# Shaping a nanobody against a RelE/ParE family toxin

The surface this nanobody covers is mostly helical, with a hydrophobic patch bordered by charged side chains and a stretch of strand at one edge. It belongs to a type II toxin-antitoxin system RelE/ParE family toxin from Phenylobacterium. All structures and binding effects here are predicted, and none is measured.

Target sequence: MSWEVRRTRRAEADLVDIWIYIAADSPAAAERVILKLEAAEGRLAEFPEMAPLREDLLPGVRAWAVGDYLIFYRVEPDAVEILRILHGARDLDDLIGG

Starting nanobody: QVQLVESGGGLVQAGGSLRLSCAASGRTFSILLMGWFRQAPGKERDIVAAIRNFDGNIYYADSVKGRFTISRDNAKNTVYLQMNSLKPEDTAVYYCNALETLRRPGRLGASWGQGTQVTVSS

A model of the two together, with the target as the first chain:
């Protein structure tokens, strides 16, 4: 049985911001990026420890790259908890600062 | 999934005003964002305005800032677009958009209305 995918409020806001950013130019492209990110979240729920730990950033946090985005998550007893979804070049400082 | 119904479009003289409405029904508690896009003839669909539900942050395209106001009536699950100082270049089909969680564990989906025509004559 797969782990549950759970998103923090901040990760949901990150996805809304990604939607707005891309959909301003192309709603179709925004939908494709959201689907790709969600598919990646599903794979993380099937294989929770497949992404490397990034304890240099935060304790217990793992990071998985999807295109130009990084999914930051941690493994819980019954779920993967998506903490942030950030654009690698644009938004990395937000993770450290926030 | 939510259903979105737009209303309020029509023909208006340049300089005039219109107010668009978008009523949401269904799983409205799952909506993260509502907004408006428009599509002019021969062009791709462009964002006009959006409001993020959990904190109310609002986005406007540069071309409509100061003229258009998006607002939300939570009791009616309805979002509005007040369009003032209308110009012929605002002529388009206006679409309501919602981004929602489709179910736990928070998968996202985009929903679109059928569109309402706005025509601004000179």

Numbering runs sequentially along each chain and follows no antibody scheme. Each round mutates the baseline, the best design so far, and is compared with it. Mutations are always in the nanobody, and target residues are labelled as such.

## Round 1

Arginine 52 changes to methionine and leucine 108 to arginine. Arg52, in CDR2, packs on target Val16 and forms a salt bridge with target Asp17. Leu108, in CDR3, rests on target Leu15 and Ile34 while its backbone hydrogen-bonds to target Glu38.

Predicted binding goes down sharply, so the baseline stands. The complex is too uncertain to read new contacts from. Losing the salt bridge or pushing a charge into a hydrophobic site could each be responsible.

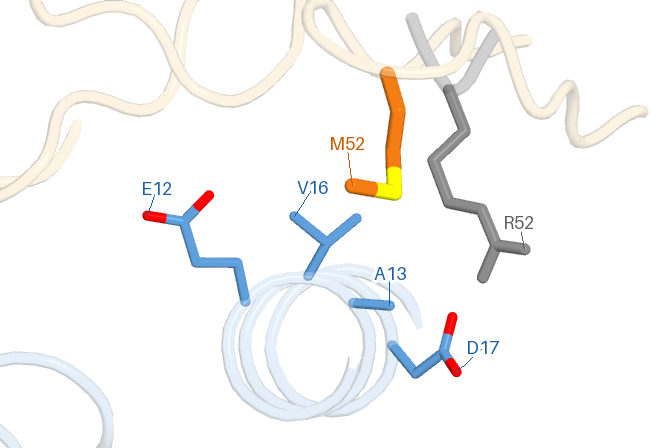
Arginine 52 to methionine near target Val16 and Asp17, with the old side chain gray, the new one orange and target residues blue. In every panel, a dashed line is a polar contact in that particular model; the discussion ignores those that don't recur across predictions.

## Round 2

In CDR3, threonine 101 changes to serine and glycine 106 to proline. Thr101 only grazes target Glu12, and the Gly106 backbone hydrogen-bonds to target Arg7.

As a result of the pair, predicted affinity is gained, and both mutations enter the baseline. Ser101 hydrogen-bonds to target Glu12, while Pro106 keeps the backbone bond and adds packing on target Val5. Proline may also steady the loop. Together these seem to outweigh some packing lost elsewhere.

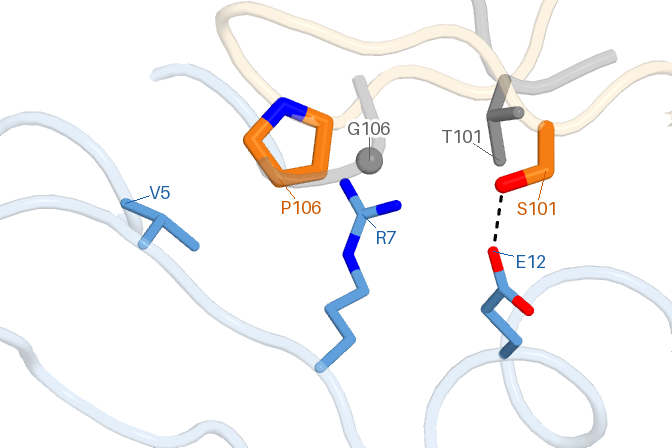
Glycine 106 to proline and threonine 101 to serine, with target Val5, Arg7 and Glu12.

## Round 3

Arginine 52 changes to lysine and glutamate 100 to serine. Arg52 contacts target Val16 and Asp17, whereas Glu100, in CDR3, has no lasting contact.

On this prediction, the mutations would make binding stronger, and both are carried forward. Lys52 keeps the salt bridge and packing and also reaches target Ile20, while nanobody Phe54 settles on target Arg9. Ser100 makes no steady contact, but removing a negative charge near an acidic surface could help too.

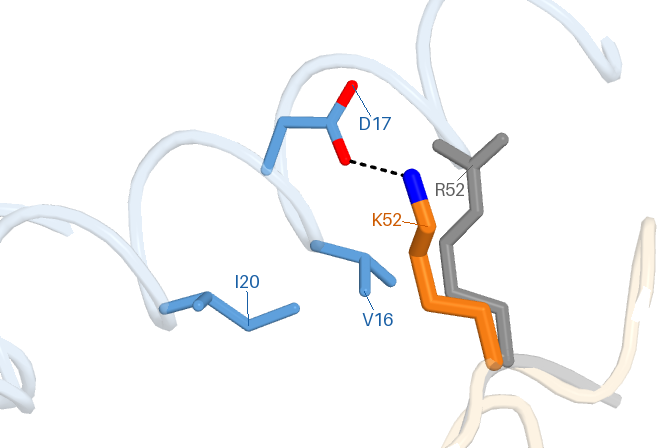
Arginine 52 to lysine, with target Val16, Asp17 and Ile20.

## Round 4

Leucine 32 changes to phenylalanine and phenylalanine 54 to leucine. Leu32, in CDR1, lies against target Glu12 and Val16, and Phe54, in CDR2, against target Arg9.

Binding is predicted to go down, and neither mutation is kept. Phe32 touches the same partners, Leu54 shifts to target Ala13, and Ser101 loses its hydrogen bond to target Glu12. The ring at 32 may add bulk without finding anything new to grip.

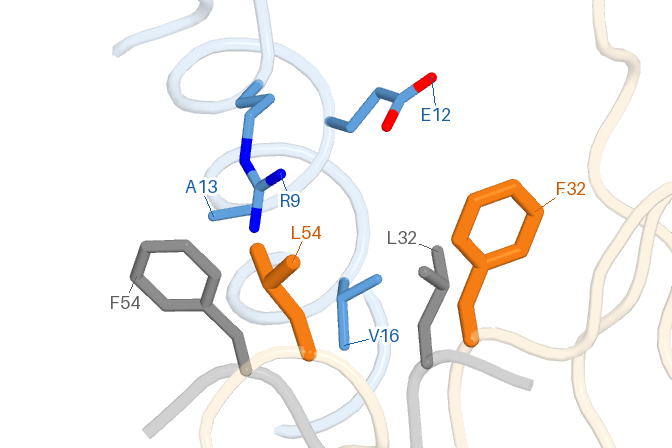
Leucine 32 to phenylalanine and phenylalanine 54 to leucine, with target Arg9, Glu12, Ala13 and Val16.

## Round 5

Leucine 32 changes to phenylalanine, now with leucine 99 to valine. Leu32 touches target Glu12 and Val16, and Leu99, in CDR3, packs on target Trp19.

Much of the predicted affinity is lost, and the baseline holds. Both new residues keep their partners, but contacts with target Arg7, Arg9 and Glu12 slip elsewhere. The steeper fall than in round 4 suggests that short, branched valine fits poorly at 99.

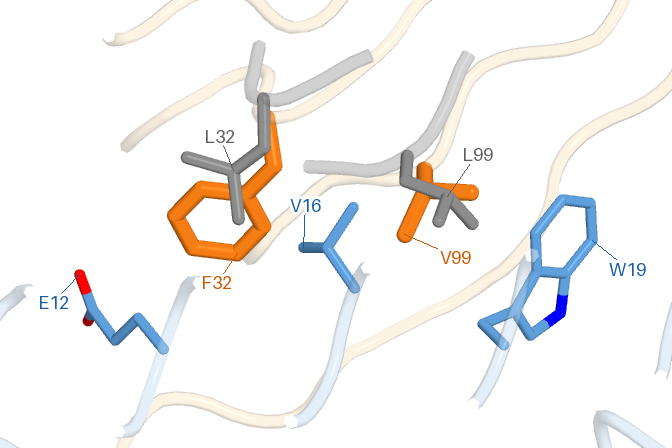
Leucine 32 to phenylalanine and leucine 99 to valine, with target Glu12, Val16 and Trp19.

## Round 6

Leucine 99 changes to methionine and glycine 109 to isoleucine. Leu99 rests on target Trp19, while Gly109, also in CDR3, has no stable partner.

The model has these mutations strengthening binding, and both join the baseline. Met99 stays on target Trp19, which now also packs against nanobody Leu33 and hydrogen-bonds to nanobody Asn97, although Ser101 lets go of target Glu12. Flexible methionine may let its neighbours settle around the tryptophan. Ile109 finds no steady partner but could stiffen the loop.

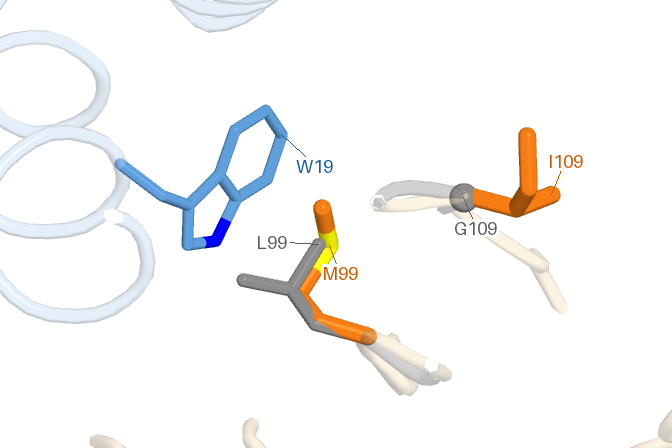
Leucine 99 to methionine and glycine 109 to isoleucine, with target Trp19.

## Round 7

Arginine 104 changes to glycine and proline 106 to valine. Arg104, in CDR3, forms a salt bridge with target Glu4. Pro106 packs on target Val5 and Arg7, with a backbone bond to the latter.

Predicted binding goes down, so both are dropped. Gly104 has no steady contact, and Val106 keeps only the packing on target Arg7. The loop probably holds the target's strand more loosely.

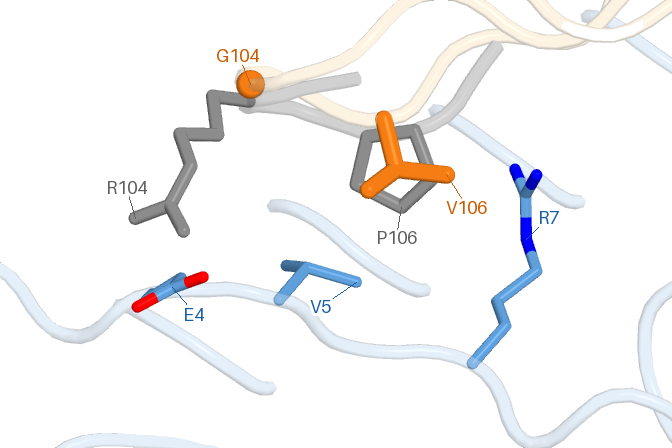
Proline 106 to valine and arginine 104 to glycine, with target Glu4, Val5 and Arg7.

## Round 8

Leucine 32 changes to tyrosine and leucine 108 to isoleucine. Leu32 contacts target Glu12 and Val16; Leu108 packs on target Leu15 and Ile34.

With this pair, a great deal of computed affinity is lost, and the baseline is unchanged. Tyr32 adds a hydrogen bond to target Glu12. Ile108 keeps target Ile34 but trades Leu15 for Arg7 and Glu38, and Asn97 loses its bond to target Trp19. Ring bulk at 32 and altered branching at 108 are both plausible causes.

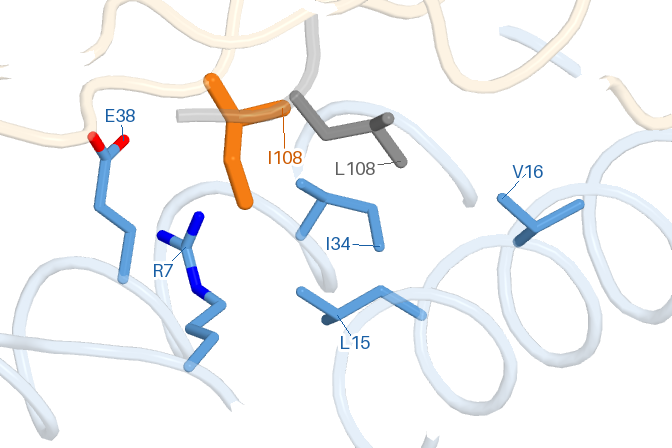
Leucine 108 to isoleucine, with target Arg7, Leu15, Ile34 and Glu38.

## Round 9

Arginine 107 changes to lysine and leucine 108 to phenylalanine. Arg107, in CDR3, leans on target Glu38, next to Leu108 on target Leu15 and Ile34.

On this prediction, binding would be about the same, and the baseline stays. Lys107 forms a salt bridge with target Glu38, and Phe108 extends its packing to target Val16 and Trp19. Pro106, however, loses its backbone bond to target Arg7, which may offset the gains.

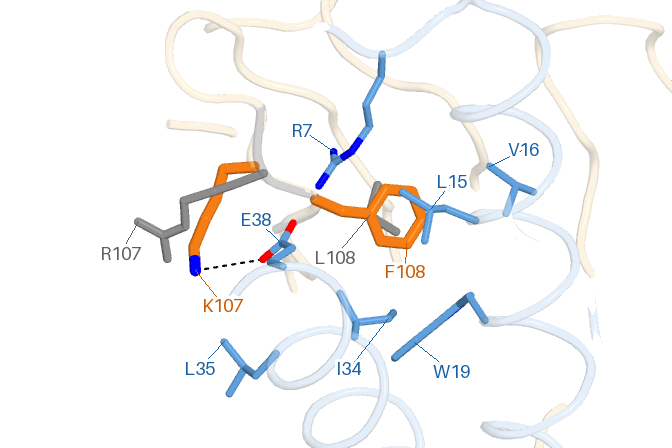
Leucine 108 to phenylalanine and arginine 107 to lysine, with target Leu15, Val16, Trp19, Ile34 and Glu38.

## Round 10

Phenylalanine 54 changes to isoleucine and proline 106 to alanine. Phe54 by now only brushes target Arg9, while Pro106 engages target Val5 and Arg7.

Predicted binding stays put, as does the baseline. Ile54 has no steady contact, and Ala106 keeps the packing without the backbone bond. Neither the ring at 54 nor that bond appears essential.

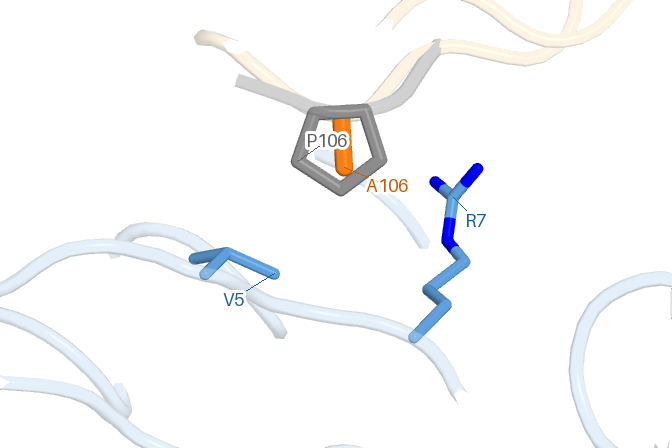
Proline 106 to alanine, with target Val5 and Arg7.

## Round 11

Leucine 32 changes to histidine and alanine 110 to lysine. Leu32 sits on target Glu12 and Val16, and Ala110, in CDR3, scarcely reaches target Glu31.

As a result, predicted affinity falls steeply, and the pair is discarded. His32 hydrogen-bonds to target Glu12, and Lys110 packs on target Trp19 and forms a salt bridge with target Glu31. Yet Leu33 and Asn97 both lose the tryptophan, so the new polar contacts may come at the core's expense.

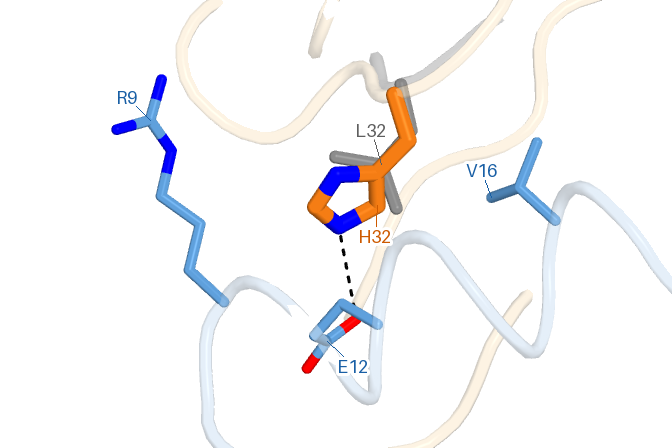
Leucine 32 to histidine, with target Arg9, Glu12 and Val16.

## Round 12

Leucine 33 changes to phenylalanine and arginine 104 to aspartate. Leu33, in CDR1, nestles among target Val16, Trp19 and Ile20, and Arg104 pairs with target Glu4.

The mutations are predicted to make binding much weaker, and neither is kept. Asp104 puts a negative charge beside target Glu4, probably turning attraction into repulsion. Phe33 keeps the same partners but may crowd them, since Asn97 loses its bond to target Trp19.

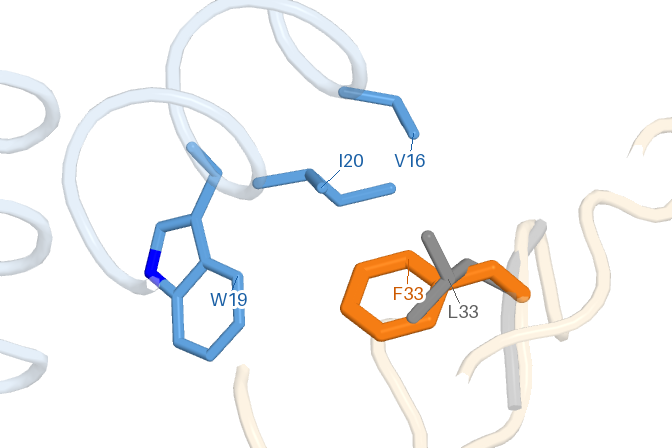
Leucine 33 to phenylalanine, with target Val16, Trp19 and Ile20.

## Round 13

Leucine 32 changes to aspartate and lysine 52 to tyrosine. Leu32 touches target Glu12 and Val16; Lys52 packs on target Val16 and Ile20 and pairs with target Asp17.

Modelled binding holds about level, and the baseline remains. Tyr52 keeps target Val16 and hydrogen-bonds to target Asp17, perhaps standing in for the salt bridge. Asp32 still touches target Val16 but sits near the like charge of target Glu12. The contacts do not explain why this is tolerated.

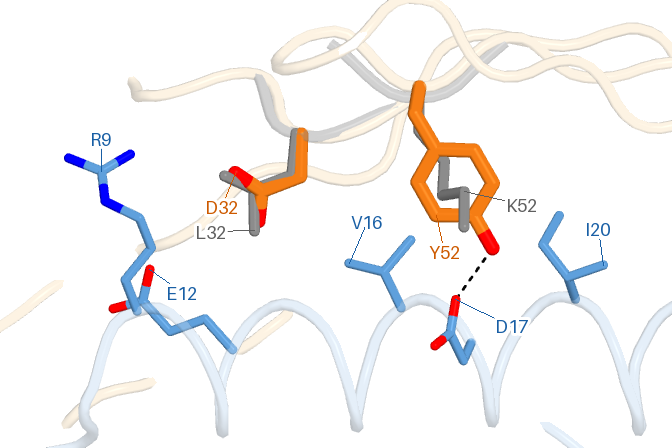
Lysine 52 to tyrosine and leucine 32 to aspartate, with target Glu12, Val16, Asp17 and Ile20.

## Round 14

Phenylalanine 54 changes to leucine and arginine 104 to asparagine. Phe54 grazes target Arg9, and Arg104 forms its salt bridge with target Glu4.

Predicted affinity is neither gained nor lost to any clear degree, so the baseline stands. Leu54 has no steady partner, and Asn104 just brushes target Glu4. The salt bridge thus seems dispensable, and the tolerance of Leu54 points to Phe32 as the likelier problem in round 4.

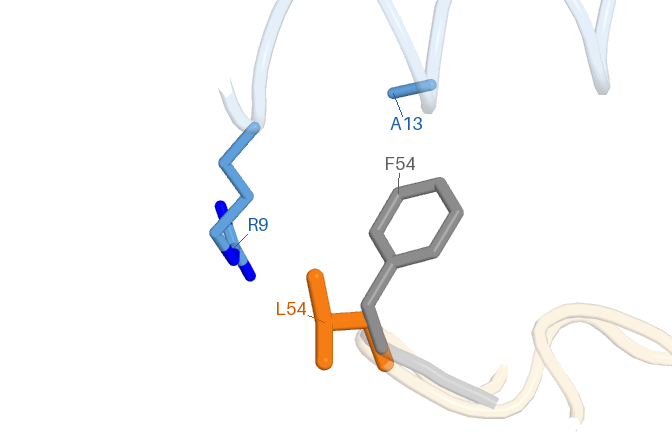
Phenylalanine 54 to leucine, with target Arg9 and Ala13.

## Round 15

In CDR3, arginine 103 changes to tyrosine and alanine 110 to arginine. They make only glancing contact, with target Glu12 and Glu31 respectively.

On this prediction, the pair would weaken binding, and it is set aside. Tyr103 has no steady contact. Arg110 forms a salt bridge with target Glu31 and packs on target Trp19, but Asn97 and framework Trp112 lose that tryptophan. The long side chain probably displaces them.

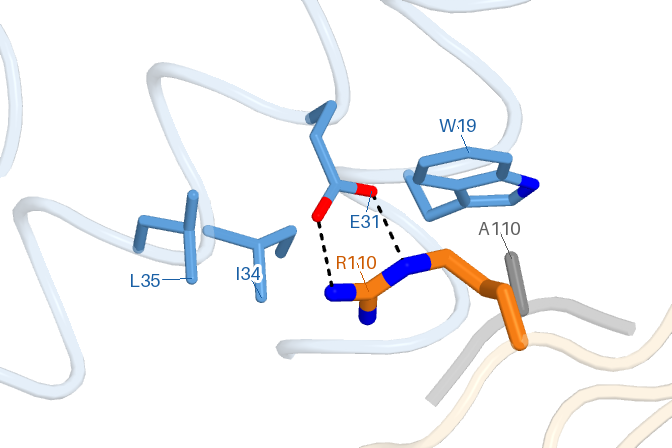
Alanine 110 to arginine, with target Trp19, Glu31 and Ile34.

## Round 16

Proline 106 changes to glutamate and alanine 110 to lysine. Pro106 lies on target Val5 and Arg7, and Ala110 is at the fringe of target Glu31.

Computed binding goes down, and the baseline holds. Glu106 packs along the strand but lacks the backbone bond and approaches the like charge of target Glu12. Lys110 again reaches target Glu31 and Trp19 as Asn97 and Trp112 lose the tryptophan, which fits crowding at 110.

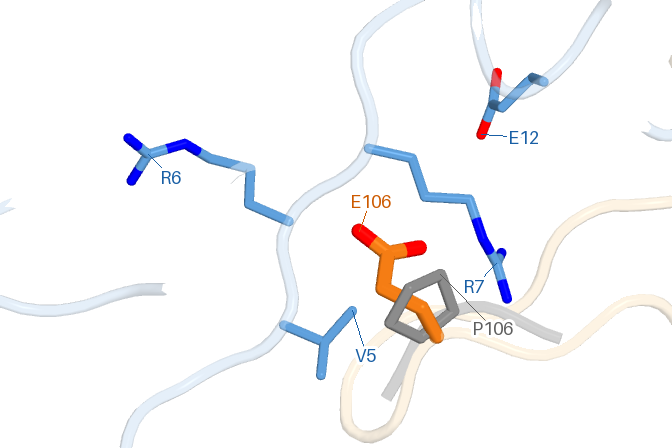
Proline 106 to glutamate, with target Val5, Arg6, Arg7 and Glu12.

## Round 17

Tyrosine 59 changes to phenylalanine and leucine 108 to serine. Tyr59, in CDR2, packs on target Ile20, and Leu108 on target Leu15 and Ile34.

A large loss of affinity is predicted, and both mutations are dropped. Phe59 keeps its contact. Ser108 hydrogen-bonds to target Arg7 and Glu38 but gives up the hydrophobic packing, which is the likelier source of the loss.

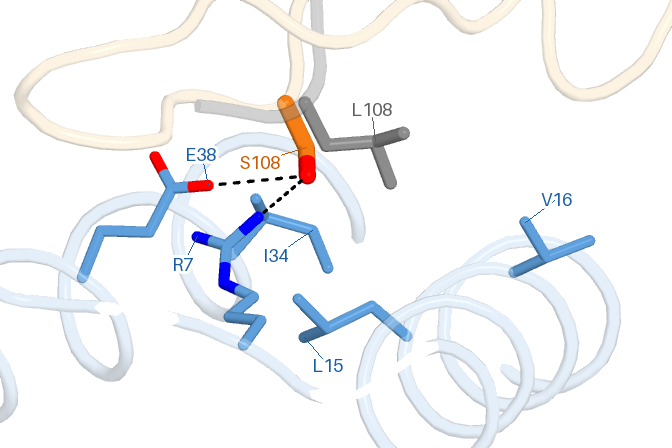
Leucine 108 to serine, with target Arg7, Leu15, Ile34 and Glu38.

## Round 18

Leucine 33 changes to phenylalanine and phenylalanine 54 to tyrosine. Leu33 contacts target Val16, Trp19 and Ile20, while Phe54 skims target Arg9.

The prediction is for weaker binding, so the baseline stays. Tyr54 packs on target Ala13. Phe33 keeps its partners, but Asn97 and Trp112 lose target Trp19, echoing round 12 and suggesting that the ring is too large here.

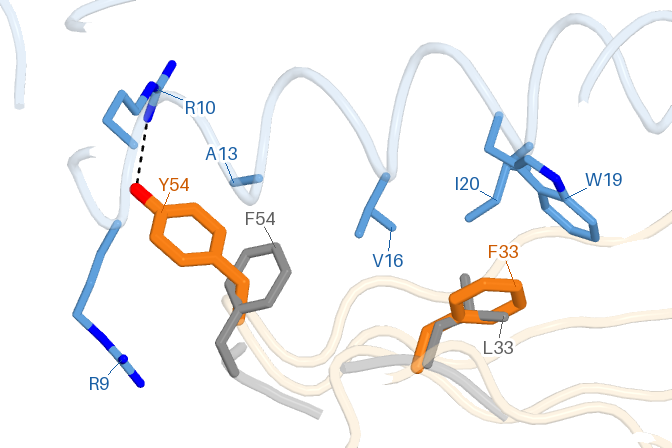
Leucine 33 to phenylalanine and phenylalanine 54 to tyrosine, with target Arg9, Ala13, Val16, Trp19 and Ile20.

## The final design

The best design is the baseline from round 6, carrying Lys52, Met99, Ser100, Ser101, Pro106 and Ile109. It is predicted to bind far better than the start, with a confidently modelled interface. Its mutations arrive in pairs, so none earns the credit alone.

Final nanobody: QVQLVESGGGLVQAGGSLRLSCAASGRTFSILLMGWFRQAPGKERDIVAAIKNFDGNIYYADSVKGRFTISRDNAKNTVYLQMNSLKPEDTAVYYCNAMSSLRRPPRLIASWGQGTQVTVSS

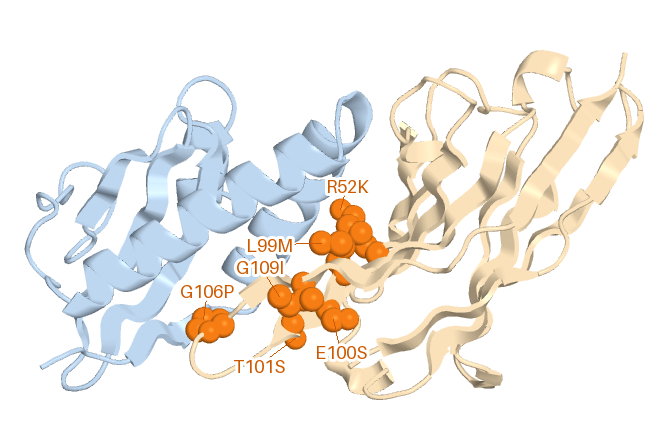
The final complex, with the target pale blue, the nanobody pale orange and side chains that differ from the start as orange spheres.

## What this target wants

The predictions favor a close hydrophobic fit around target Val16, Trp19 and Ile20. On the nanobody, Leu33, Phe37, Met99 and Trp112 surround the tryptophan, Asn97 hydrogen-bonds to it, and Tyr59 covers target Ile20. Framework Phe37 and Ile47 extend the contact to target Ala23.

Position 108 does best with leucine or phenylalanine, reaching both target Leu15 and Ile34. Position 52 suits a side chain that packs on target Val16 and bonds to target Asp17, with lysine in the best design. Compact proline or alanine fits at 106, against the target's strand, while the peripheral position 54 accepts leucine or isoleucine.

The predictions argue against rings at 32, phenylalanine at 33, valine at 99, acids at 104 or 106, and arginine, serine or isoleucine at 108, though each is seen only alongside another mutation. They also favor keeping 110 small, because a salt bridge to target Glu31 does not appear to repay a disturbed fit around target Trp19.